# A minibinder against a DUF4440 domain-containing protein

The target is a DUF4440 domain-containing protein from Pseudomonadota, and the sequence used here may be just one domain of it.

Target sequence: MVHSYQQNKSDTISTIVEAVNVEALQDALALRRNVFIQGYLSQDFKAIETTLADNFRFVNGKAIHTRDSWHEILHNLWQSRDWQSQPLLPDRVRYHFFSLTECMITLYYKHEPTANVMQELWMQDDSVCYMRYGA

Starting binder, 69 residues: SLGWRLTDDEIDVADAIVRAMMAEGLRISPSALSDAELRRIVERARPRLAQIPGLSEEKIEDLVRRLRQ

The two are predicted to dock like this:
């Protein structure tokens, strides 16, 4: 009785901790991702930089951009007459965790023909999440 | 823009492909894959693709082409 109860309670606690860990990681990631999005909408690259890994890359078709060249692209976008300070709301979001420290976010947009599928690879370093890859 | 609308089934196809890429450990977008890699990934996605009703090979090829843009 006591041994079985302790085993069952331990298994239940382990399952709850695993579920809480996944949810907590998703929540922490969403908070860092919000900093990225708010920086983008506010045209604040310093804020965006705080969310980027040192080896950050953005890929658009065959073009691969480093942090500096992507900053130049954003600057031009922010200066264009087509710029709109409104976030695109995805129709579906999927999280794929390669580990507790590395997550691919895939965003699906039904009505954005140049960006129907977007991806962000986020990684955790010292308990802080950074975007390693955008596409 | 109306000609570029995705249906829910098309999102399921794209998701099956992305999930197959994740299962291979690939940490890049479908647009970065070579033709040979993409064909291999589509074959790995077949079990999930088979769960999507009414999906033709032509539809798969069309969406694959769009994902590479």
């Amino acid at each position: 009785m006591v041994h079985s109860y302790q085993q069952n309670k331990s298994d239940t606690i382990s399952t709850i901790v695993e579920a809480v860990n996944v949810e907590a990681l998703q929540d922490a990631l969403a908070l860092r991702r919000n900093v990225f999005i708010q920086g983008y909408l506010s045209q604040d690259f310093k804020a965006i930089e705080t969310t980027l890994a040192d080896n950050f890359r953005f890929v658009n078709g065959k073009a691969i951009h480093t942090r500096d060249s992507w900053h130049e692209i954003l600057h031009n976008l922010w200066q264009s007459r087509d710029w709109q300070s409104q976030p695109l709301l995805p129709d579906r979001v999927r999280y794929h965790f390669f580990s507790l420290t590395e997550c691919m976010i895939t965003l699906y947009y039904k009505h954005e023909p140049t960006a129907n599928v977007m991806q962000e690879l986020w990684m955790q370093d010292d308990s802080v999440c950074y975007m390693r890859y955008g596409a | 823009s109306l000609g570029w609308r995705l249906t829910d089934d098309e999102i399921d196809v794209a998701d099956a492909i992305v999930r197959a890429m994740m299962a291979e450990g690939l940490r890049i977008s479908p647009s970065a894959l070579s033709d040979a890699e993409l064909r291999r990934i589509v074959e790995r996605a077949r079990p999930r693709l088979a769960q999507i009703p009414g999906l033709s090979e032509e539809k798969i090829e069309d969406l694959v082409r769009r994902l590479r843009q």

The site is a set of strands and neighboring loops. It mixes basic target residues (R92, R94, K110) with aromatic and aliphatic ones (F98, M104, Y108, V117, L121, Y133) and the acidic E102. The binder meets it with helix 1, the loops on either side of that helix, and part of helix 3.

All structures and binding effects here are computed, not measured. Each mutant carries one edit and is compared with the best design so far.

## Helix 3, helix 1 and the connecting loop

L67Y, near the end of binder helix 3, is predicted to diminish binding. L67 rests against target V117, while the tyrosine mutant cannot be placed on the target with confidence. A bulky ring with a polar tip may suit this small aliphatic contact less well than leucine does. L67 stays.

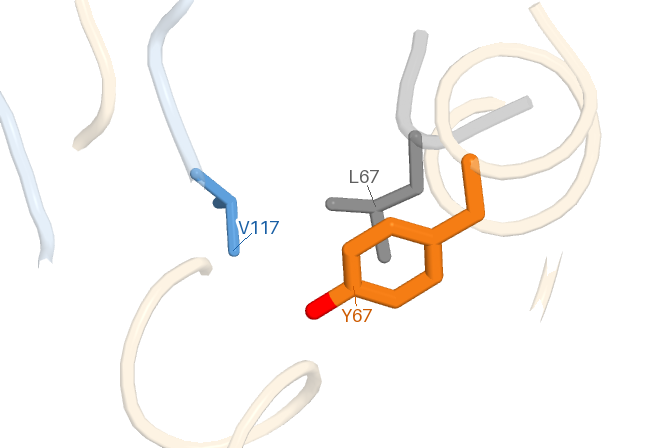
L67Y beside target V117, with the old side chain in gray, the new one in orange and target residues in blue. In every panel, a dashed line is a polar contact in that particular model; the description keeps to bonds found in a majority of the models.

With I11Y, in helix 1, computed binding goes down. Binder I11 lies against target R92, Y108 and K110, where an aromatic ring and the carbon stems of two basic side chains can offer a nonpolar surface. The mutant has no reliable pose, so a poor fit for the larger tyrosine is only an inference. The edit is dropped.

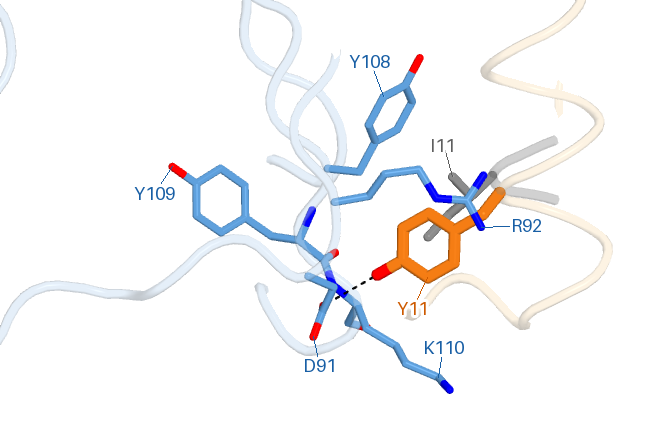
I11Y among target R92, Y108, K110 and their neighbors.

R27L, in the loop after helix 1, ranks worse. Binder R27 lies along target F98, E102 and L121 and forms a salt bridge with E102. Leucine is shorter and uncharged, so it cannot make that bridge. This plausibly explains the result, although the mutant's placement is uncertain. R27 is retained.

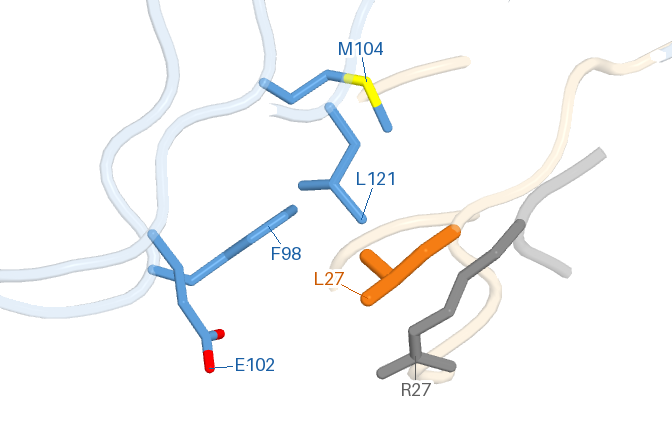
R27L with target F98, E102, M104 and L121.

S29L, in the same loop, leaves computed binding about the same. Binder S29 makes a backbone hydrogen bond to target Y133, whereas leucine makes packing contacts with target V59, Q119, Y133 and A135. The added nonpolar contact brings no net advantage, and the starting sequence remains the best design so far.

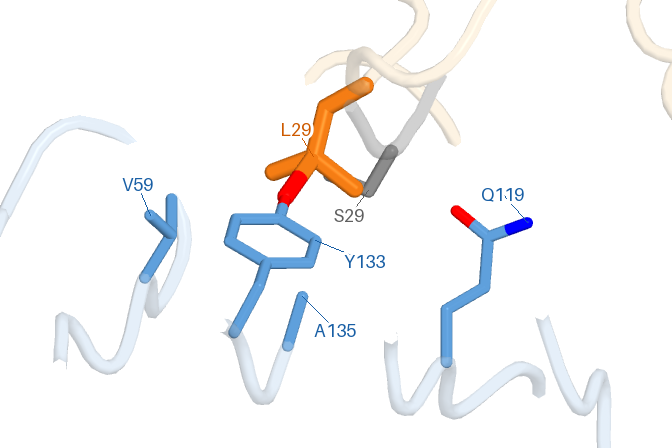
S29L with target V59, Q119, Y133 and A135.

## Helix 1 across the strands

R19D, in helix 1, is predicted to boost binding. Binder R19 holds a positive charge close to target R94, while aspartate forms a salt bridge with R94 and a hydrogen bond to target H96. Turning repulsion into attraction is the likely reason for the gain.

Elsewhere, binder D15 adds a salt bridge to target R92 and contact with Y108. Binder R27 loses contact with target L121, and binder R48, in helix 2, now sits near the like charge of R94. R19D is carried forward.

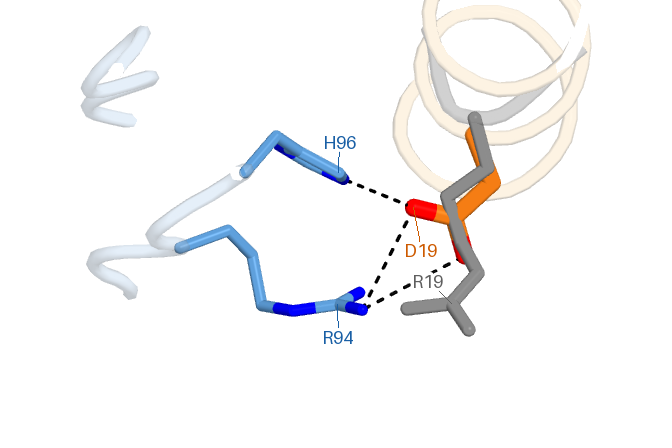
R19D beside target R94 and H96.

The calculation disfavors the next mutant if placed against the R19D design: see below.

M22L, further along helix 1, is disfavored by the calculation. Binder M22 spans target H96, F98 and M104, while leucine keeps H96 and F98 but misses M104. Binder V18 also loses contact with target T106, and binder D15 loses its bridge to target R92. Methionine's longer, unbranched chain probably reaches across this patch better, and it stays.

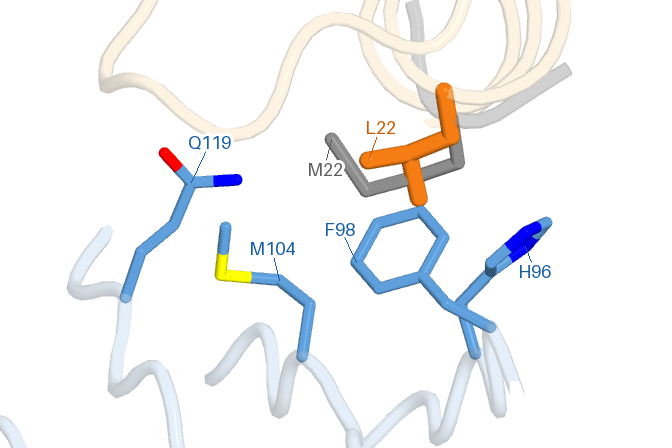
M22L with target H96, F98, M104 and Q119.

The I11V mutant is predicted to bind more weakly. Valine keeps isoleucine's branching but offers one carbon less to target R92, Y108 and K110, and no dependable complex emerges. Since both a larger and a smaller residue rank below I11, the position seems sensitive to fit. I11 is kept.

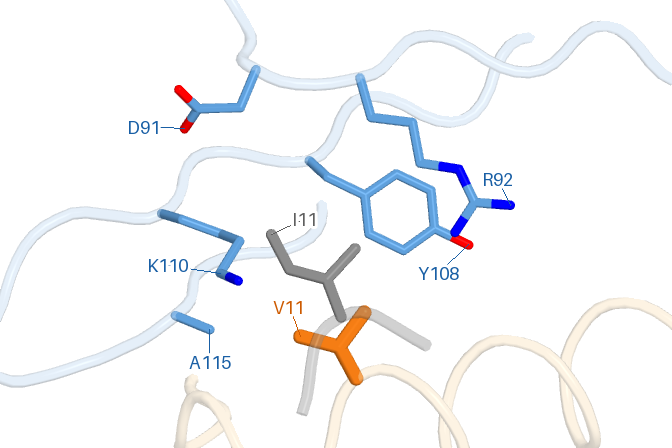
I11V with target D91, R92, Y108, K110 and A115.

D15I, in the middle of helix 1, ranks far worse. In the best design so far, binder D15 bridges to target R92 and R94, lies against R94 and Y108, and hydrogen-bonds to Y108. The mutant's position on the target is unresolved, but isoleucine can supply neither the charge nor the hydrogen bond, which probably accounts for the large drop. D15 remains.

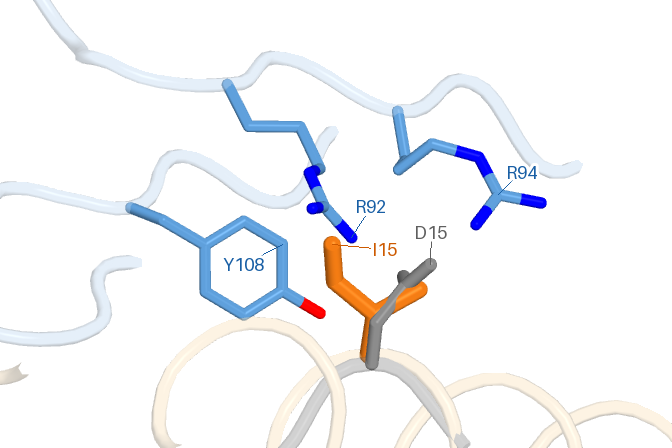
D15I laid onto the earlier design's pose, with target R92, R94 and Y108.

With D12W, one helical turn earlier, computed binding goes down sharply. Binder D12 forms a salt bridge with target R92, and the tryptophan mutant has no trustworthy pose. The lost charge, the added bulk or both could be responsible, and this edit cannot separate them. It is discarded.

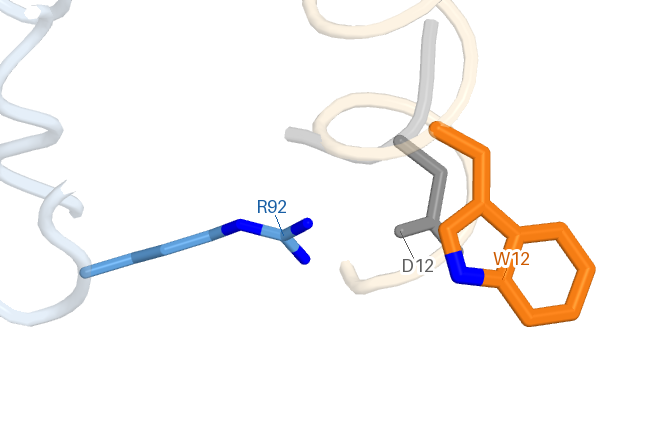
D12W beside target R92.

A14S, also in helix 1, is strongly disfavored by the calculation. The methyl group of binder A14 sits against target Y108, while the serine mutant cannot be positioned reliably. A hydroxyl may be costly in a nonpolar contact, and serine also supports a helix less well than alanine. The R19D mutant is still the best design so far.

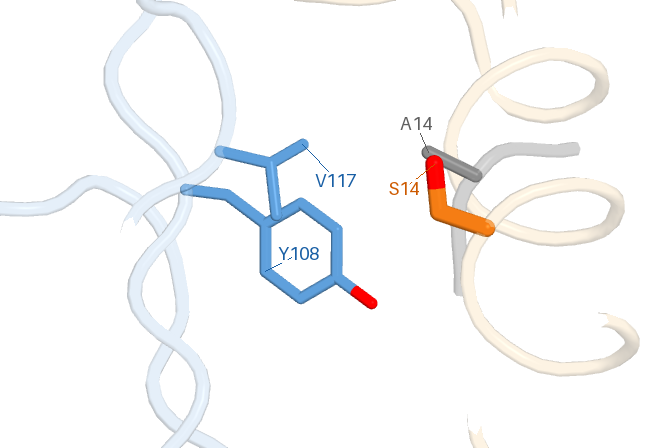
A14S with target Y108 and V117.

## Helix 1 and its flanking loops

L2A, in the binder's N-terminal loop, ranks better. L2 has no consistent contact with the target, and alanine only grazes target P113. Meanwhile, the contact between binder A14 and target Y108 becomes marginal. These contacts do not explain the gain. L2A joins R19D in the best design so far.

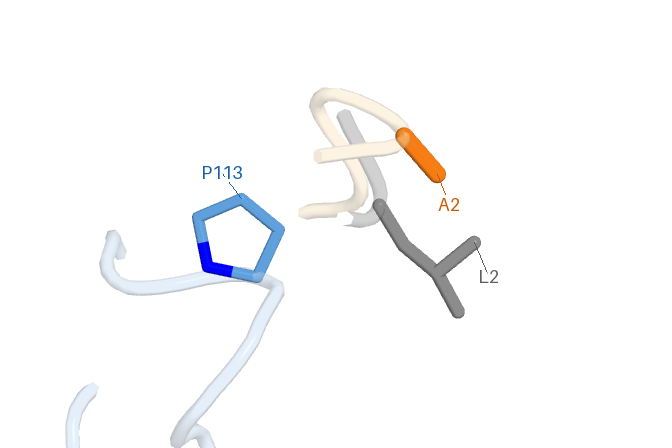
L2A near target P113.

D12A is predicted to diminish binding greatly. It removes the helix 1 carboxylate that pairs with target R92 and leaves the binder's placement uncertain. Small alanine and large tryptophan both fare badly here, which points to the lost charge more than to crowding. D12 stays.

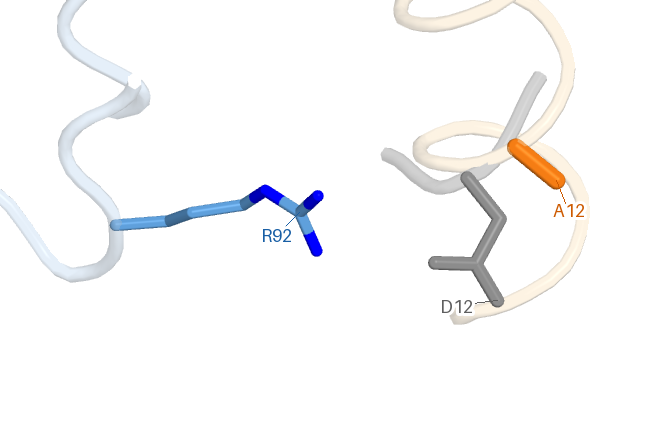
D12A beside target R92.

The I11F mutant ranks far worse. A rigid, flat ring replaces the isoleucine nestled against target R92, Y108 and K110, and no convincing pose is found. Phenylalanine lacks tyrosine's hydroxyl and is still disfavored, so shape appears to matter beyond nonpolar character alone. The edit is not kept.

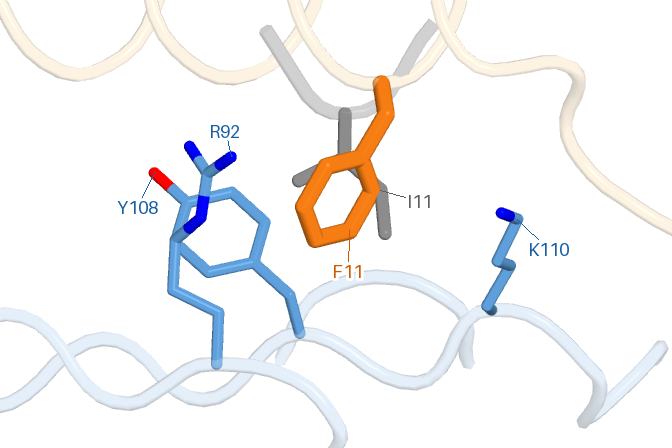
I11F among target R92, Y108 and K110.

S31R, in the loop after helix 1, sends computed binding steeply down. Binder S31 only brushes target G61 and K62, and the mutant gives no well-defined complex. Arginine might crowd that target loop or be repelled by K62, but so light a contact leaves the cause unclear. S31 is retained.

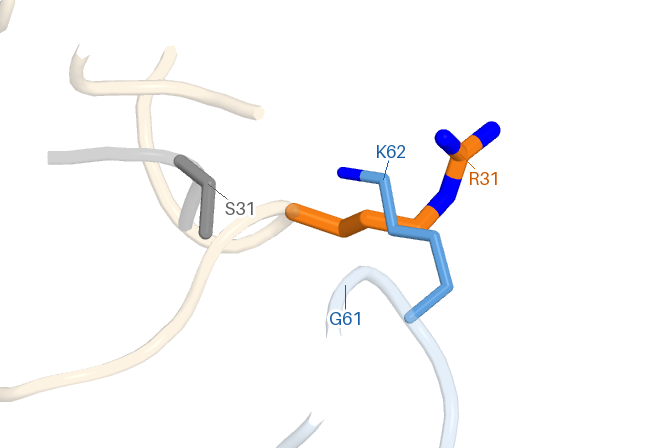
S31R laid onto the earlier design's pose, with target G61 and K62.

The A14M mutant is predicted to bind much more tightly. Binder A14 is by now only just in contact with target Y108, while methionine reaches from helix 1 to touch target Y108, N116 and V117 lightly. Elsewhere, binder L6 gains contact with target K110, binder S29 settles against target Y133, and binder S31 hydrogen-bonds to the backbone of target G61.

Methionine's own contacts look too slight for so large an effect, so it may help the whole binder seat better. Together with A14S, the result suggests that this position prefers a nonpolar side chain and has room for a long one. A14M is carried forward with L2A and R19D.

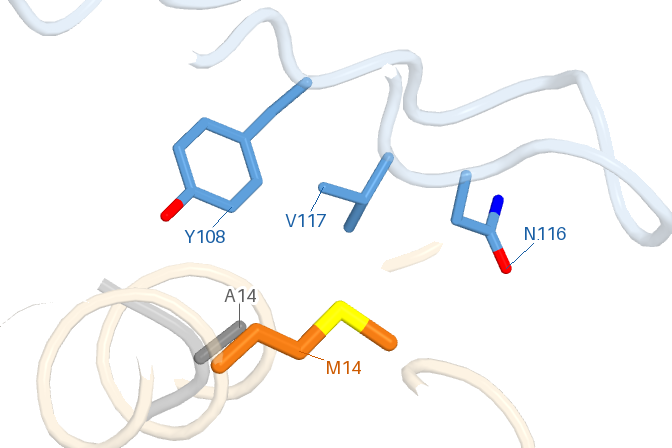
A14M with target Y108, N116 and V117.

S29H ranks about level with the best design so far. Histidine keeps this loop position's backbone hydrogen bond to target Y133. It trades packing against Y133 for target V117, Q119 and A135, and hydrogen-bonds to the V117 backbone. Binder W4 also gains contact with target N116.

However, binder R5 loses its hydrogen bond to target H111, and binder S31 loses its hold on target G61. Gains and losses may cancel, and S29 stays.

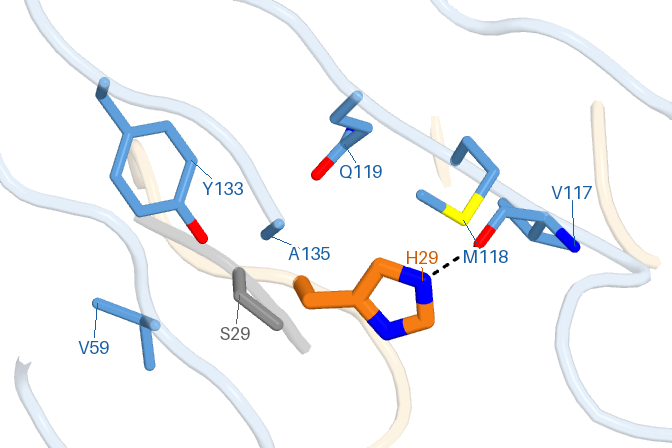
S29H with target V117, Q119, Y133, A135 and nearby residues.

## Polar contacts of helices 1 and 3

D15I, now made in the design carrying M14, is again strongly disfavored by the calculation. Here binder D15 lies against target R94 and Y108, with a salt bridge to the first and a hydrogen bond to the second. The mutant again lacks a reliable pose, suggesting that gains elsewhere cannot replace these polar contacts. D15 is kept.

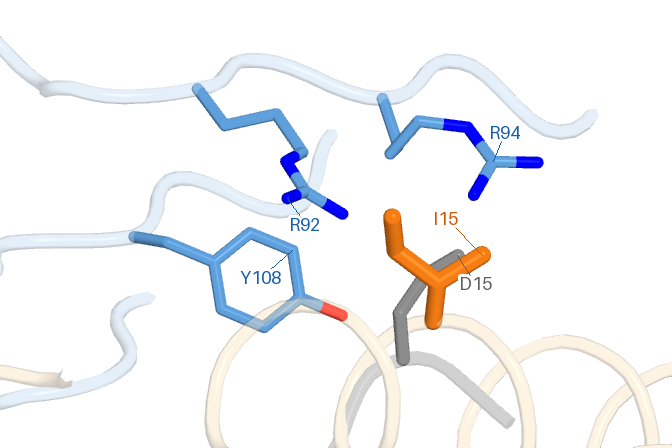
D15I laid onto the pose of the earlier design carrying M14, with target R92, R94 and Y108.

With R66H, in helix 3, predicted binding is essentially unchanged. Binder R66 hydrogen-bonds to target N116, and histidine makes that bond too while resting against N116. Binder S29 loses its packing against target Y133. Either side chain seems able to serve this neutral partner, and R66 remains.

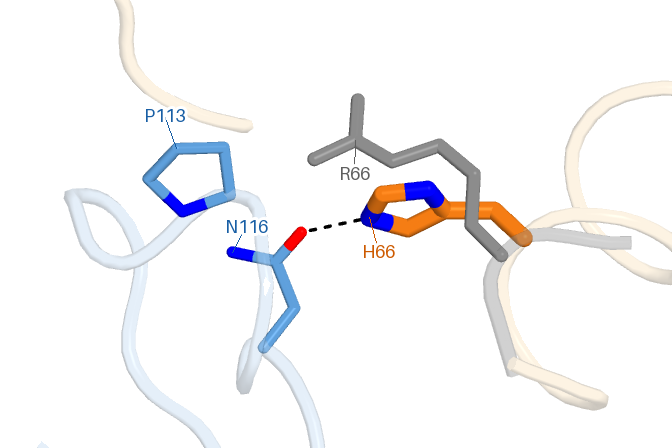
R66H with target P113 and N116.

## The whole interface

The best design overall carries L2A, A14M and R19D. It ranks far better than the start, and its interface is predicted with confidence.

Final sequence: SAGWRLTDDEIDVMDAIVDAMMAEGLRISPSALSDAELRRIVERARPRLAQIPGLSEEKIEDLVRRLRQ

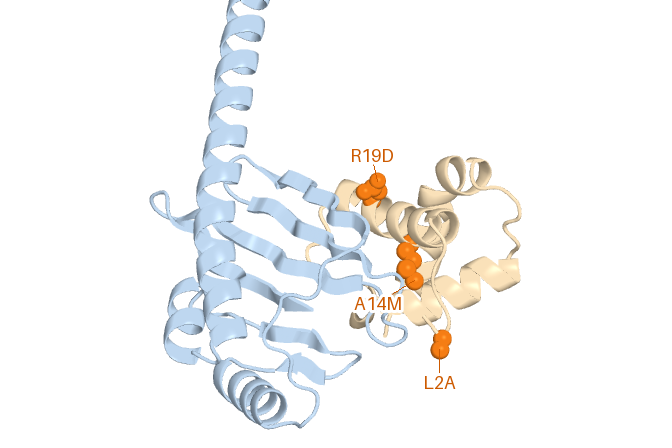
The final complex, with the target in pale blue, the binder in pale orange and the side chains changed by L2A, A14M and R19D as orange spheres.

The predictions favor an acidic stripe along binder helix 1, facing the target's basic residues. D12 pairs with target R92, D15 and D19 pair with target R94, and D15 also hydrogen-bonds to target Y108. Binder D8 extends the pattern to target K110, though no mutant tests it.

Beside that stripe, the calculation prefers nonpolar side chains of particular shapes: isoleucine at binder position 11, methionine at 14 and 22, and leucine over tyrosine at 67. Arginine suits position 27, opposite target E102. Alanine ranks above leucine at position 2 for no evident reason, while positions 29 and 66 tolerate the alternatives tried.

The predictions argue against removing the binder's acids at 12 or 15, placing arginine at 19 or 31, putting an aromatic ring or valine at 11, and using serine at 14. They favor matched charge and side-chain fit, and extra contact alone does not reliably raise computed binding.